Interface edits in a nanobody directed at a GCN5-related N-acetyltransferase

The target was a GCN5-related N-acetyltransferase with the sequence: MYISATKRLYFEELNTSDAPFILELMNTPHWLEHIGDRNIKTLEDAKNVITNTHLKSYREHGFGFYKLLLKSENLSPIGVCGLIKRPELDGVDIGFAFLPAYERQGLGSESALEIIKLAETKFNLKEVLAIVSPENSASIKLLEKLGLTYQKNVTPFSDGKELLLFSKTLKP

The starting nanobody, numbered sequentially like the target, was: QLQLVESGGGLVQAGGSLRLSCTASGSLRYVGWFRQGPGKEREFVAVIIVSKGSPYYVDSVKGRFTISRDNAKNTLYLQMNSLKSEDTAVYYCAAMLLNGRSEWYWGKGTRVTVSS

Predicted starting complex, target first:
């Protein structure tokens, strides 16, 4: 389902036919280093991620992760960006990830700015959060550019990894 | 345009083997096999992520099926060993273009029937 567009991108909901794309994305070096290895190794694993996380989020919250389609490459899928409601956080956070060939081209900021706009205008959220590994300097710089500010360290998941919590107040 | 033509289906006893083939030309992002069993939705079987050359399988066929590609002949293969009655389905060759829409193109399918 179509969600929005920017200068270079269309935003669409994921579906189960995106399993190879999700498998590819979740096994990139950047994902494994900074987000973590979720042991997604088969098409069934990737299909289950789509069904149990992303399709569930669209149904329950009206928002979720969206696949990013590059206009200049005939709507080829290049990454994801969207909103996540986690039980471990008190609020809705923004997330993004790209295939390596599309990193450092301003697509992160372009897509995240649109998602923040939708959070304010479509989803009427008063705040957006982000969690990020302290070692992920590129994402930290992007969050700061988007106007998110550091709040505290958190250990939201059972692996005990310490992450940085950022937030931005929105004007609905 | 992208054309996908499957062959190699047929009737086989449980424990037997079949080899499916498909001609698939063009610059592809993903190429693979789907199947649709009686009363079921179409599902993935095996896919090659072309940029990596790596094959991926659903759990139910892993260790029994092997997907491979001959780039010189633009031909995709699925070697199916140790076939079970649950493998009975119409098998579809499928591809996604490298610089095309985020959508799958399918062939017309080839029937595989596994008898006990």
């Amino acid at each position: 389902m179509y969600i929005s567009a920017t200068k270079r991108l269309y935003f669409e909901e994921l579906n189960t036919s995106d399993a190879p794309f999700i498998l590819e994305l979740m096994n990139t070096p950047h994902w494994l280093e900074h987000i973590g290895d979720r042991n997604i190794k088969t098409l069934e694993d990737a299909k289950n991620v789509i069904t149990n996380t992303h399709l569930k989020s669209y149904r329950e919250h009206g928002f979720g992760f969206y696949k990013l389609l590059l206009k200049s490459e005939n709507l080829s899928p290049i990454g994801v960006c969207g909103l996540i409601k986690r039980p471990e956080l008190d609020g809705v956070d923004i997330g993004f990830a790209f295939l390596p060939a599309y990193e450092r081209q301003g697509l992160g900021s372009e897509s995240a700015l649109e998602i923040i706009k939708l959070a304010e205008t479509k989803f009427n959220l008063k705040e957006v959060l982000a969690i990020v590994s302290p070692e992920n300097s590129a994402s930290i710089k992007l969050l700061e550019k988007l106007g998110l500010t550091y709040q505290k360290n958190v250990t939201p998941f059972s692996d005990g990894k310490e992450l940085l919590l950022f937030s931005k107040t929105l004007k609905p | 345009q992208l054309q996908l033509v499957e062959s190699g289906g047929g009737l086989v006893q449980a424990g037997g083997s079949l080899r499916l083939s498909c001609t698939a030309s063009g610059s592809l992002r993903y190429v693979g096999w789907f199947r649709q069993g009686p009363g079921k939705e179409r599902e993935f079987v095996a896919v090659i992520i072309v940029s990596k050359g790596s094959p991926y399988y659903v759990d139910s066929v892993k260790g029994r099926f092997t997907i491979s590609r001959d780039n010189a002949k633009n031909t995709l293969y699925l070697q199916m060993n140790s076939l079970k009655s649950e493998d009975t389905a119409v098998y579809y060759c499928a591809a996604m273009l490298l610089n095309g829409r985020s959508e799958w193109y399918w062939g017309k399918g080839t029937r595989v029937t596994v008898s006990s």

All structures and outcomes described here were computed predictions, and none was measured.

(1) Arg29Phe replaced a binder arginine that lay against target Pro77 and hydrogen-bonded to its backbone. The mutant was flagged as probably far looser than the starting sequence, which remained the working design. No reliable pose emerged, possibly because phenylalanine cannot donate that bond.

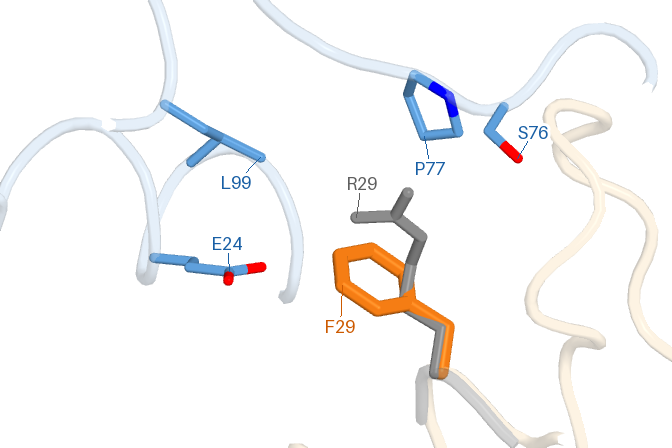
Arg29Phe overlaid on the earlier pose near target Glu24, Ser76 and Pro77, with the old side chain gray, the new one orange and target residues blue. Here and below, any dashes link polar atoms that lie close in one sampled model; the discussion ignores those that don't recur across predictions.

(2) Arg29Gln substituted a neutral amide for the same arginine beside target Pro77. It seemed from the prediction that this mutant bound less strongly than the working design. Gln29 still touched Pro77 but made no hydrogen bond to it, suggesting that arginine's reach or charge mattered. Binder Tyr30 also lost its bond to the target Phe21 backbone, while binder Ser51 gained one to target Glu24.

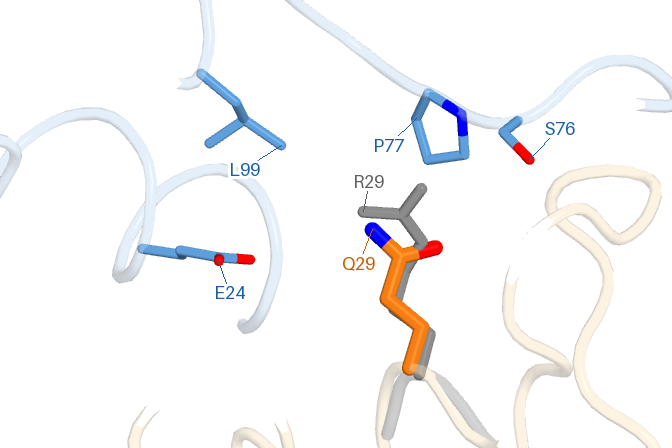
Arg29Gln near target Glu24, Ser76 and Pro77.

(3) Val47Gln/Trp104His altered a valine touching target Pro20 and Leu43, and a tryptophan that met Pro20 and bonded to the target Ser17 backbone. In the event of these edits, affinity was expected to decrease sharply. The binder could not be placed confidently, perhaps because both replacements brought polarity to a hydrophobic patch.

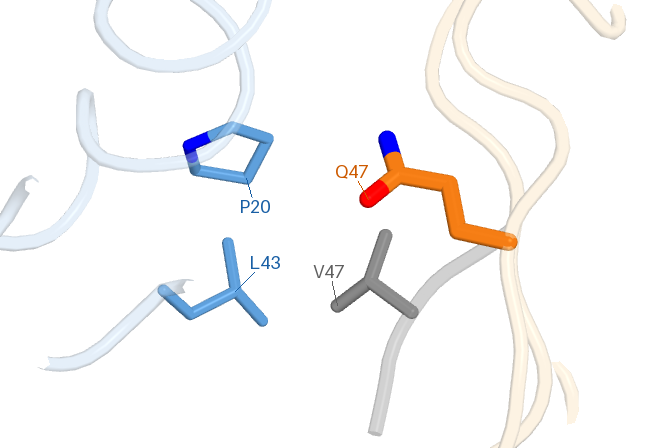
Val47Gln beside target Pro20 and Leu43.

(4) Tyr30Ile/Val47Trp/Asn99Ser changed three contacts. The tyrosine had touched target Pro20 and Phe21 and bonded to Glu24 and the Phe21 backbone, the valine had met target Pro20 and Leu43, and the asparagine's backbone had bonded to target Asn74. The mutant's predicted grip loosened greatly. No dependable pose was found; crowding by tryptophan was plausible but could not be separated from the other changes.

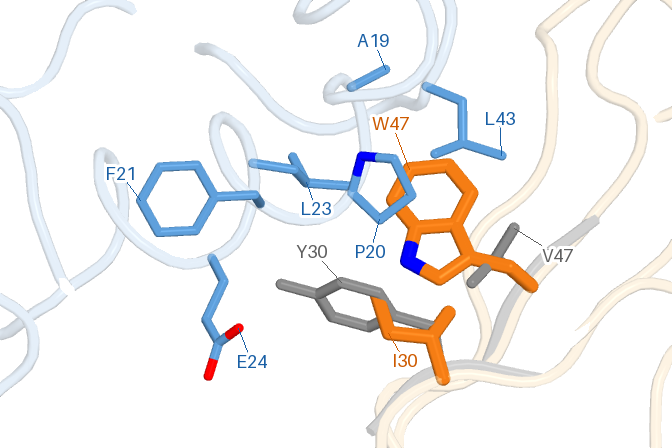
Tyr30Ile and Val47Trp overlaid on the earlier pose near target Pro20, Phe21, Glu24 and Leu43.

(5) Leu97Gln/Asn99Tyr/Gly100Ser altered the binder's CDR3 loop, where Leu97 had no steady contact, the Asn99 backbone bonded to target Asn74, and Gly100 grazed target Glu73 through Ser76. Were the binder to take on these edits, the modelled result would be improved binding, and all three entered the working design. Tyr99 kept the backbone bond and rested on target Glu73, Ser100 made only glancing contacts, and Gln97 made no steady ones. Binder Arg29 gained a salt bridge with target Glu24. The added contacts may have helped, although no edit was isolated.

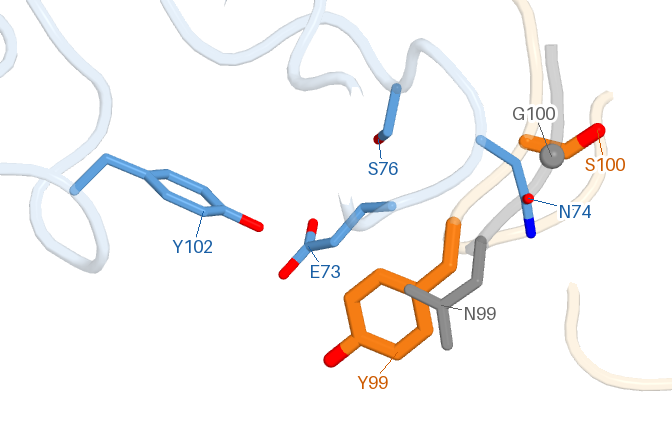
Asn99Tyr and Gly100Ser near target Glu73, Asn74 and Ser76.

(6) Lys52Thr/Met96Trp replaced two binder residues without persistent target contacts. With this modification the computed affinity rose, and both edits were carried forward. Thr52 remained unengaged, whereas Trp96 reached target Pro77, which binder Ser102 ceased to touch. Binder Tyr56 exchanged target Leu43 for Lys41, and binder Val58 met Leu43. Packing of the indole against proline offered a likely explanation, though a contribution from Thr52 was not excluded.

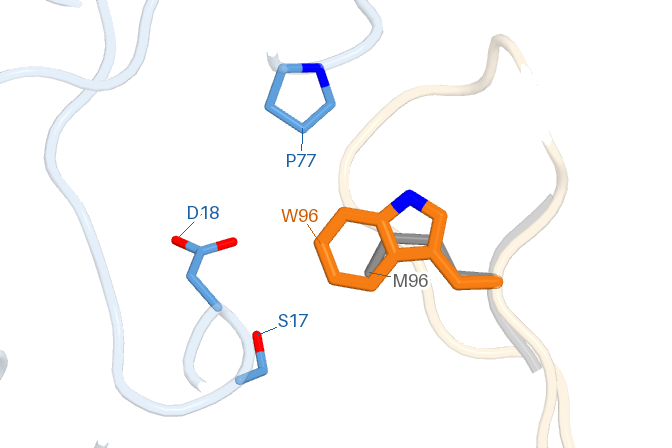
Met96Trp near target Ser17, Asp18 and Pro77.

(7) Glu103Gly removed a binder side chain with no steady partner on the target. The mutant was flagged as probably much looser than the working design. Glycine had no partner either, so contacts did not explain the loss; the loop may have become too flexible.

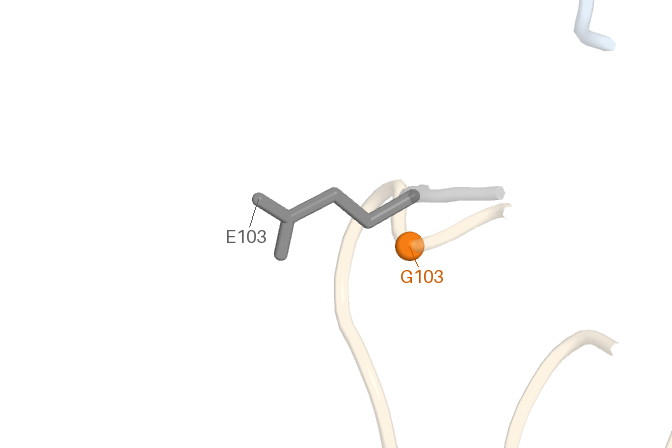
Glu103Gly, with no target residue near enough to be drawn.

(8) Arg101Asp/Ser102Asn/Trp104Ser altered the end of CDR3. Arg101 had formed a salt bridge with target Glu12, shared a backbone bond with Asn74 and touched Leu75. Ser102 had bonded to target Lys67, and Trp104 had engaged target Ser17 and Pro20. The modelled mutant seemed to bind far less strongly. It had no credible pose, conceivably because aspartate repelled Glu12 and serine left Pro20 less covered.

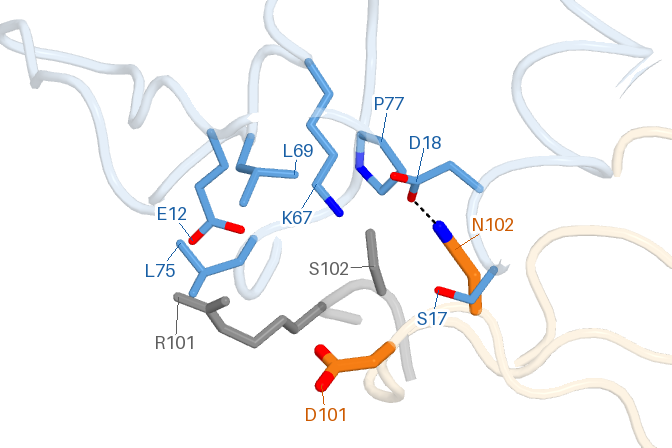
Arg101Asp and Ser102Asn near target Glu12, Lys67 and Leu75.

(9) Val47Pro/Tyr99Arg replaced the valine against target Pro20 and Leu43 and the tyrosine engaging target Glu73 and Asn74. With this pair, affinity was predicted to decrease greatly. No pose could be trusted. Proline may have distorted a framework strand, but the arginine's effect remained unresolved.

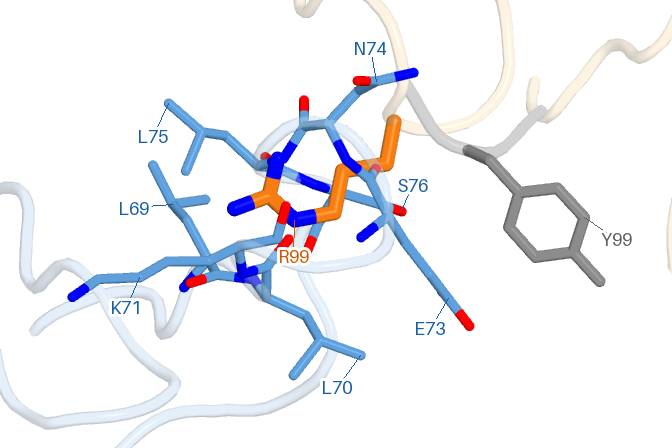
Tyr99Arg overlaid on the earlier pose near target Glu73, Asn74 and Ser76.

(10) Tyr30Met removed a binder ring that now lay against target Pro20, Phe21 and Glu24 and bonded to the last. The predicted grip tightened markedly, and the mutant became the working design. Met30 touched only Pro20, and the pose shifted: binder Phe34 gained target Leu43, binder Tyr56 gained target Asn27, and binder Phe44 left target Ser17, Ala19 and Pro20 for Thr42. A slimmer, flexible side chain may have let the whole face settle more favorably.

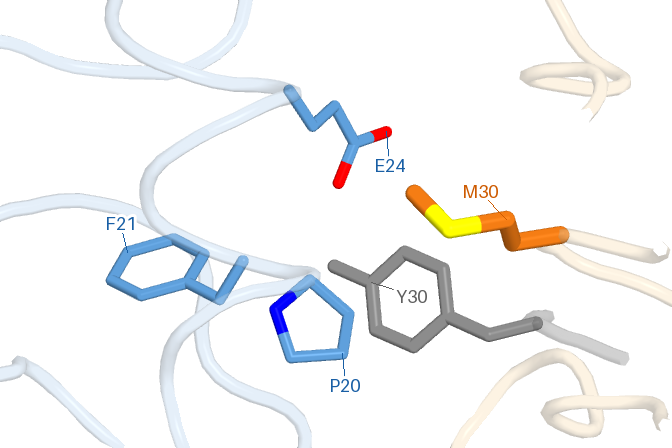
Tyr30Met beside target Pro20, Phe21 and Glu24.

(11) Arg29Gly deleted the side chain that now paired with target Glu24 and bonded to Ser76 and the Pro77 backbone. Were the binder to adopt it, a large loss of binding would be expected. Gly29 held no steady contact and the binder docked differently, consistent with arginine acting as an anchor.

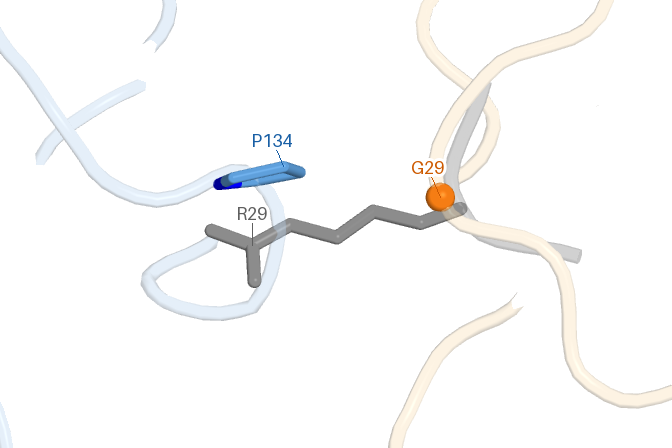
Arg29Gly near target Pro134, with the old binder overlaid on the new pose.

(12) Arg29Lys/Trp96Ser/Tyr99Phe changed the arginine bound to target Glu24, Ser76 and Pro77, the tryptophan now covering target Pro20, Phe21 and Pro77, and the tyrosine at target Glu73 and Asn74. Through these edits the computed affinity fell steeply. No reliable complex resulted. Losing the indole was the most drastic chemical change, although lysine might also have failed to reproduce arginine's bonds.

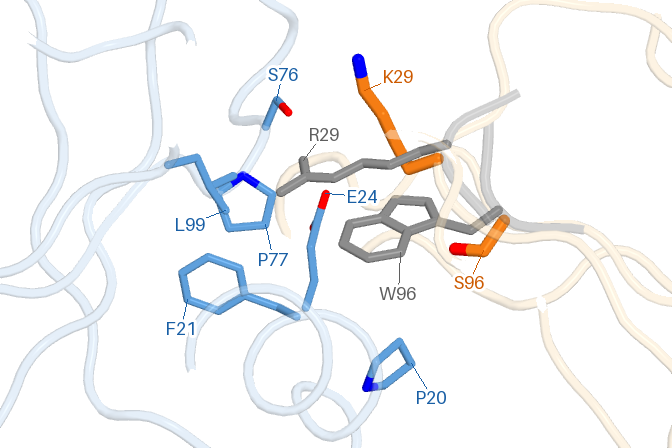
Arg29Lys and Trp96Ser overlaid on the earlier pose near target Pro20, Phe21, Glu24 and Pro77.

(13) Tyr99His exchanged the binder residue that rested on target Glu73 and bonded through its backbone to Asn74. The mutant was flagged as probably indistinguishable in binding from the working design, which kept tyrosine. Histidine preserved both contacts, suggesting that a smaller ring sufficed.

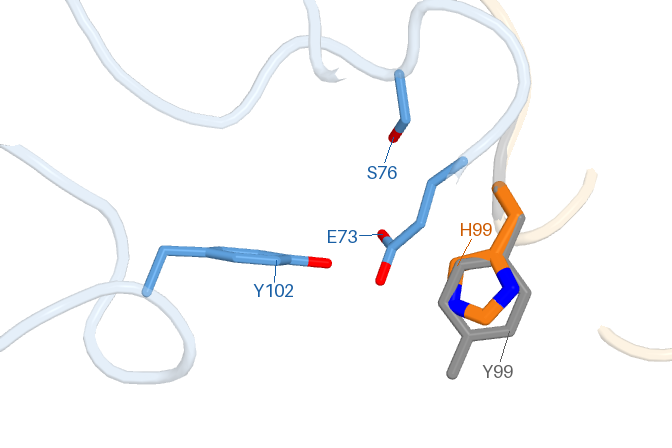
Tyr99His near target Glu73, Ser76 and Tyr102.

(14) Tyr99Asn/Ser100Gly restored two starting residues, replacing the tyrosine at target Glu73 and Asn74 and the serine skimming target Glu73 through Pro77. In the prediction, this mutant seemed to bind far less strongly. Its placement was uncertain; the missing ring, a more flexible loop or both may have been responsible.

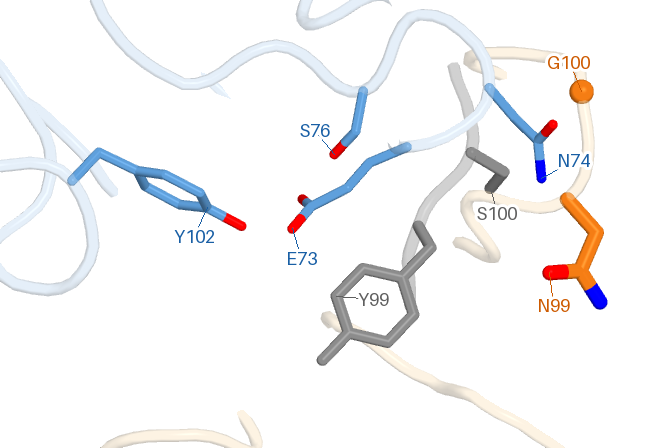
Tyr99Asn and Ser100Gly overlaid on the earlier pose near target Glu73, Asn74 and Ser76.

(15) Trp96Glu replaced the indole against target Pro20, Phe21 and Pro77. In the event of this edit, affinity was expected to decrease substantially. No convincing pose remained, probably because a charged carboxylate suited this nonpolar surface poorly.

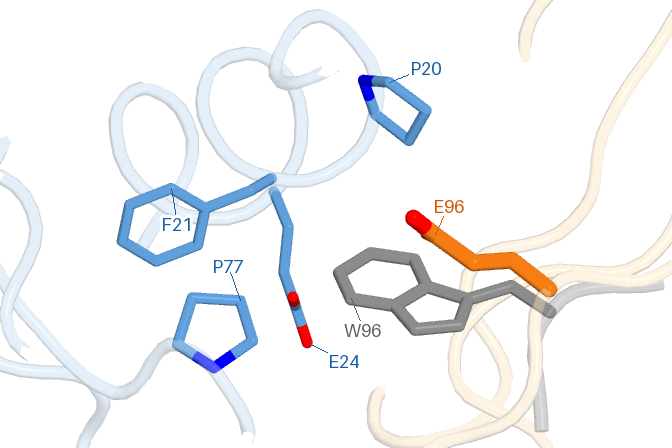
Trp96Glu overlaid on the earlier pose near target Pro20, Phe21, Glu24 and Pro77.

(16) Trp96Leu/Ser102Thr changed the same tryptophan over target Pro20, Phe21 and Pro77, and a serine now bonded to the target Ser17 backbone. The modelled grip loosened greatly, and no dependable pose was obtained. Leucine may have been too small to span the patch, or threonine's extra methyl group may have crowded the loop.

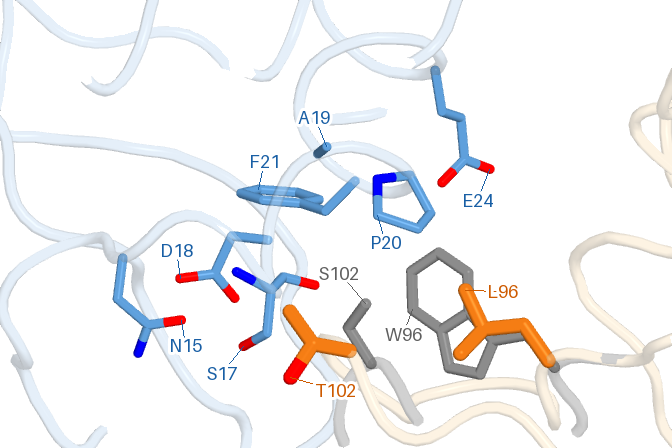
Trp96Leu and Ser102Thr overlaid on the earlier pose near target Ser17, Pro20 and Phe21.

The best design overall was mutant 10, which carried Tyr30Met/Lys52Thr/Met96Trp/Leu97Gln/Asn99Tyr/Gly100Ser. Its interface was confidently modelled, and it was predicted to bind far better than the starting nanobody.

Its sequence was: QLQLVESGGGLVQAGGSLRLSCTASGSLRMVGWFRQGPGKEREFVAVIIVSTGSPYYVDSVKGRFTISRDNAKNTLYLQMNSLKSEDTAVYYCAAWQLYSRSEWYWGKGTRVTVSS

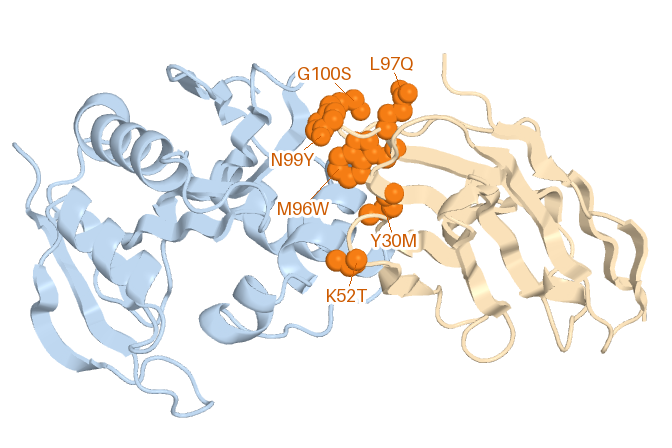
The final complex, with the target pale blue, the binder pale orange and side chains differing from the start as orange spheres.

The predictions favored hydrophobic cover for target Pro20, Phe21 and Pro77, supplied by a large aromatic at binder position 96, with Trp104 and a flexible Met30 also meeting Pro20. Around this patch they favored arginines facing target acids, binder Arg29 at Glu24 and Arg101 at Glu12, although Arg101 also lay near the like-charged target Lys67. Tyrosine or histidine served at binder position 99 against target Glu73, and binder Ser102 bonded to the target Ser17 backbone. Binder Phe34, Phe44, Ile49 and Tyr56 extended the interface over target Leu23, Glu24, Asn27 and Lys41 through Leu43.

The predictions disfavored replacing binder Arg29, putting an acid at position 96 or placing glycine at 103. On the weaker evidence of combined edits, they also favored keeping binder Val47, Ser100, Arg101, Ser102 and Trp104, and avoiding smaller side chains at 96.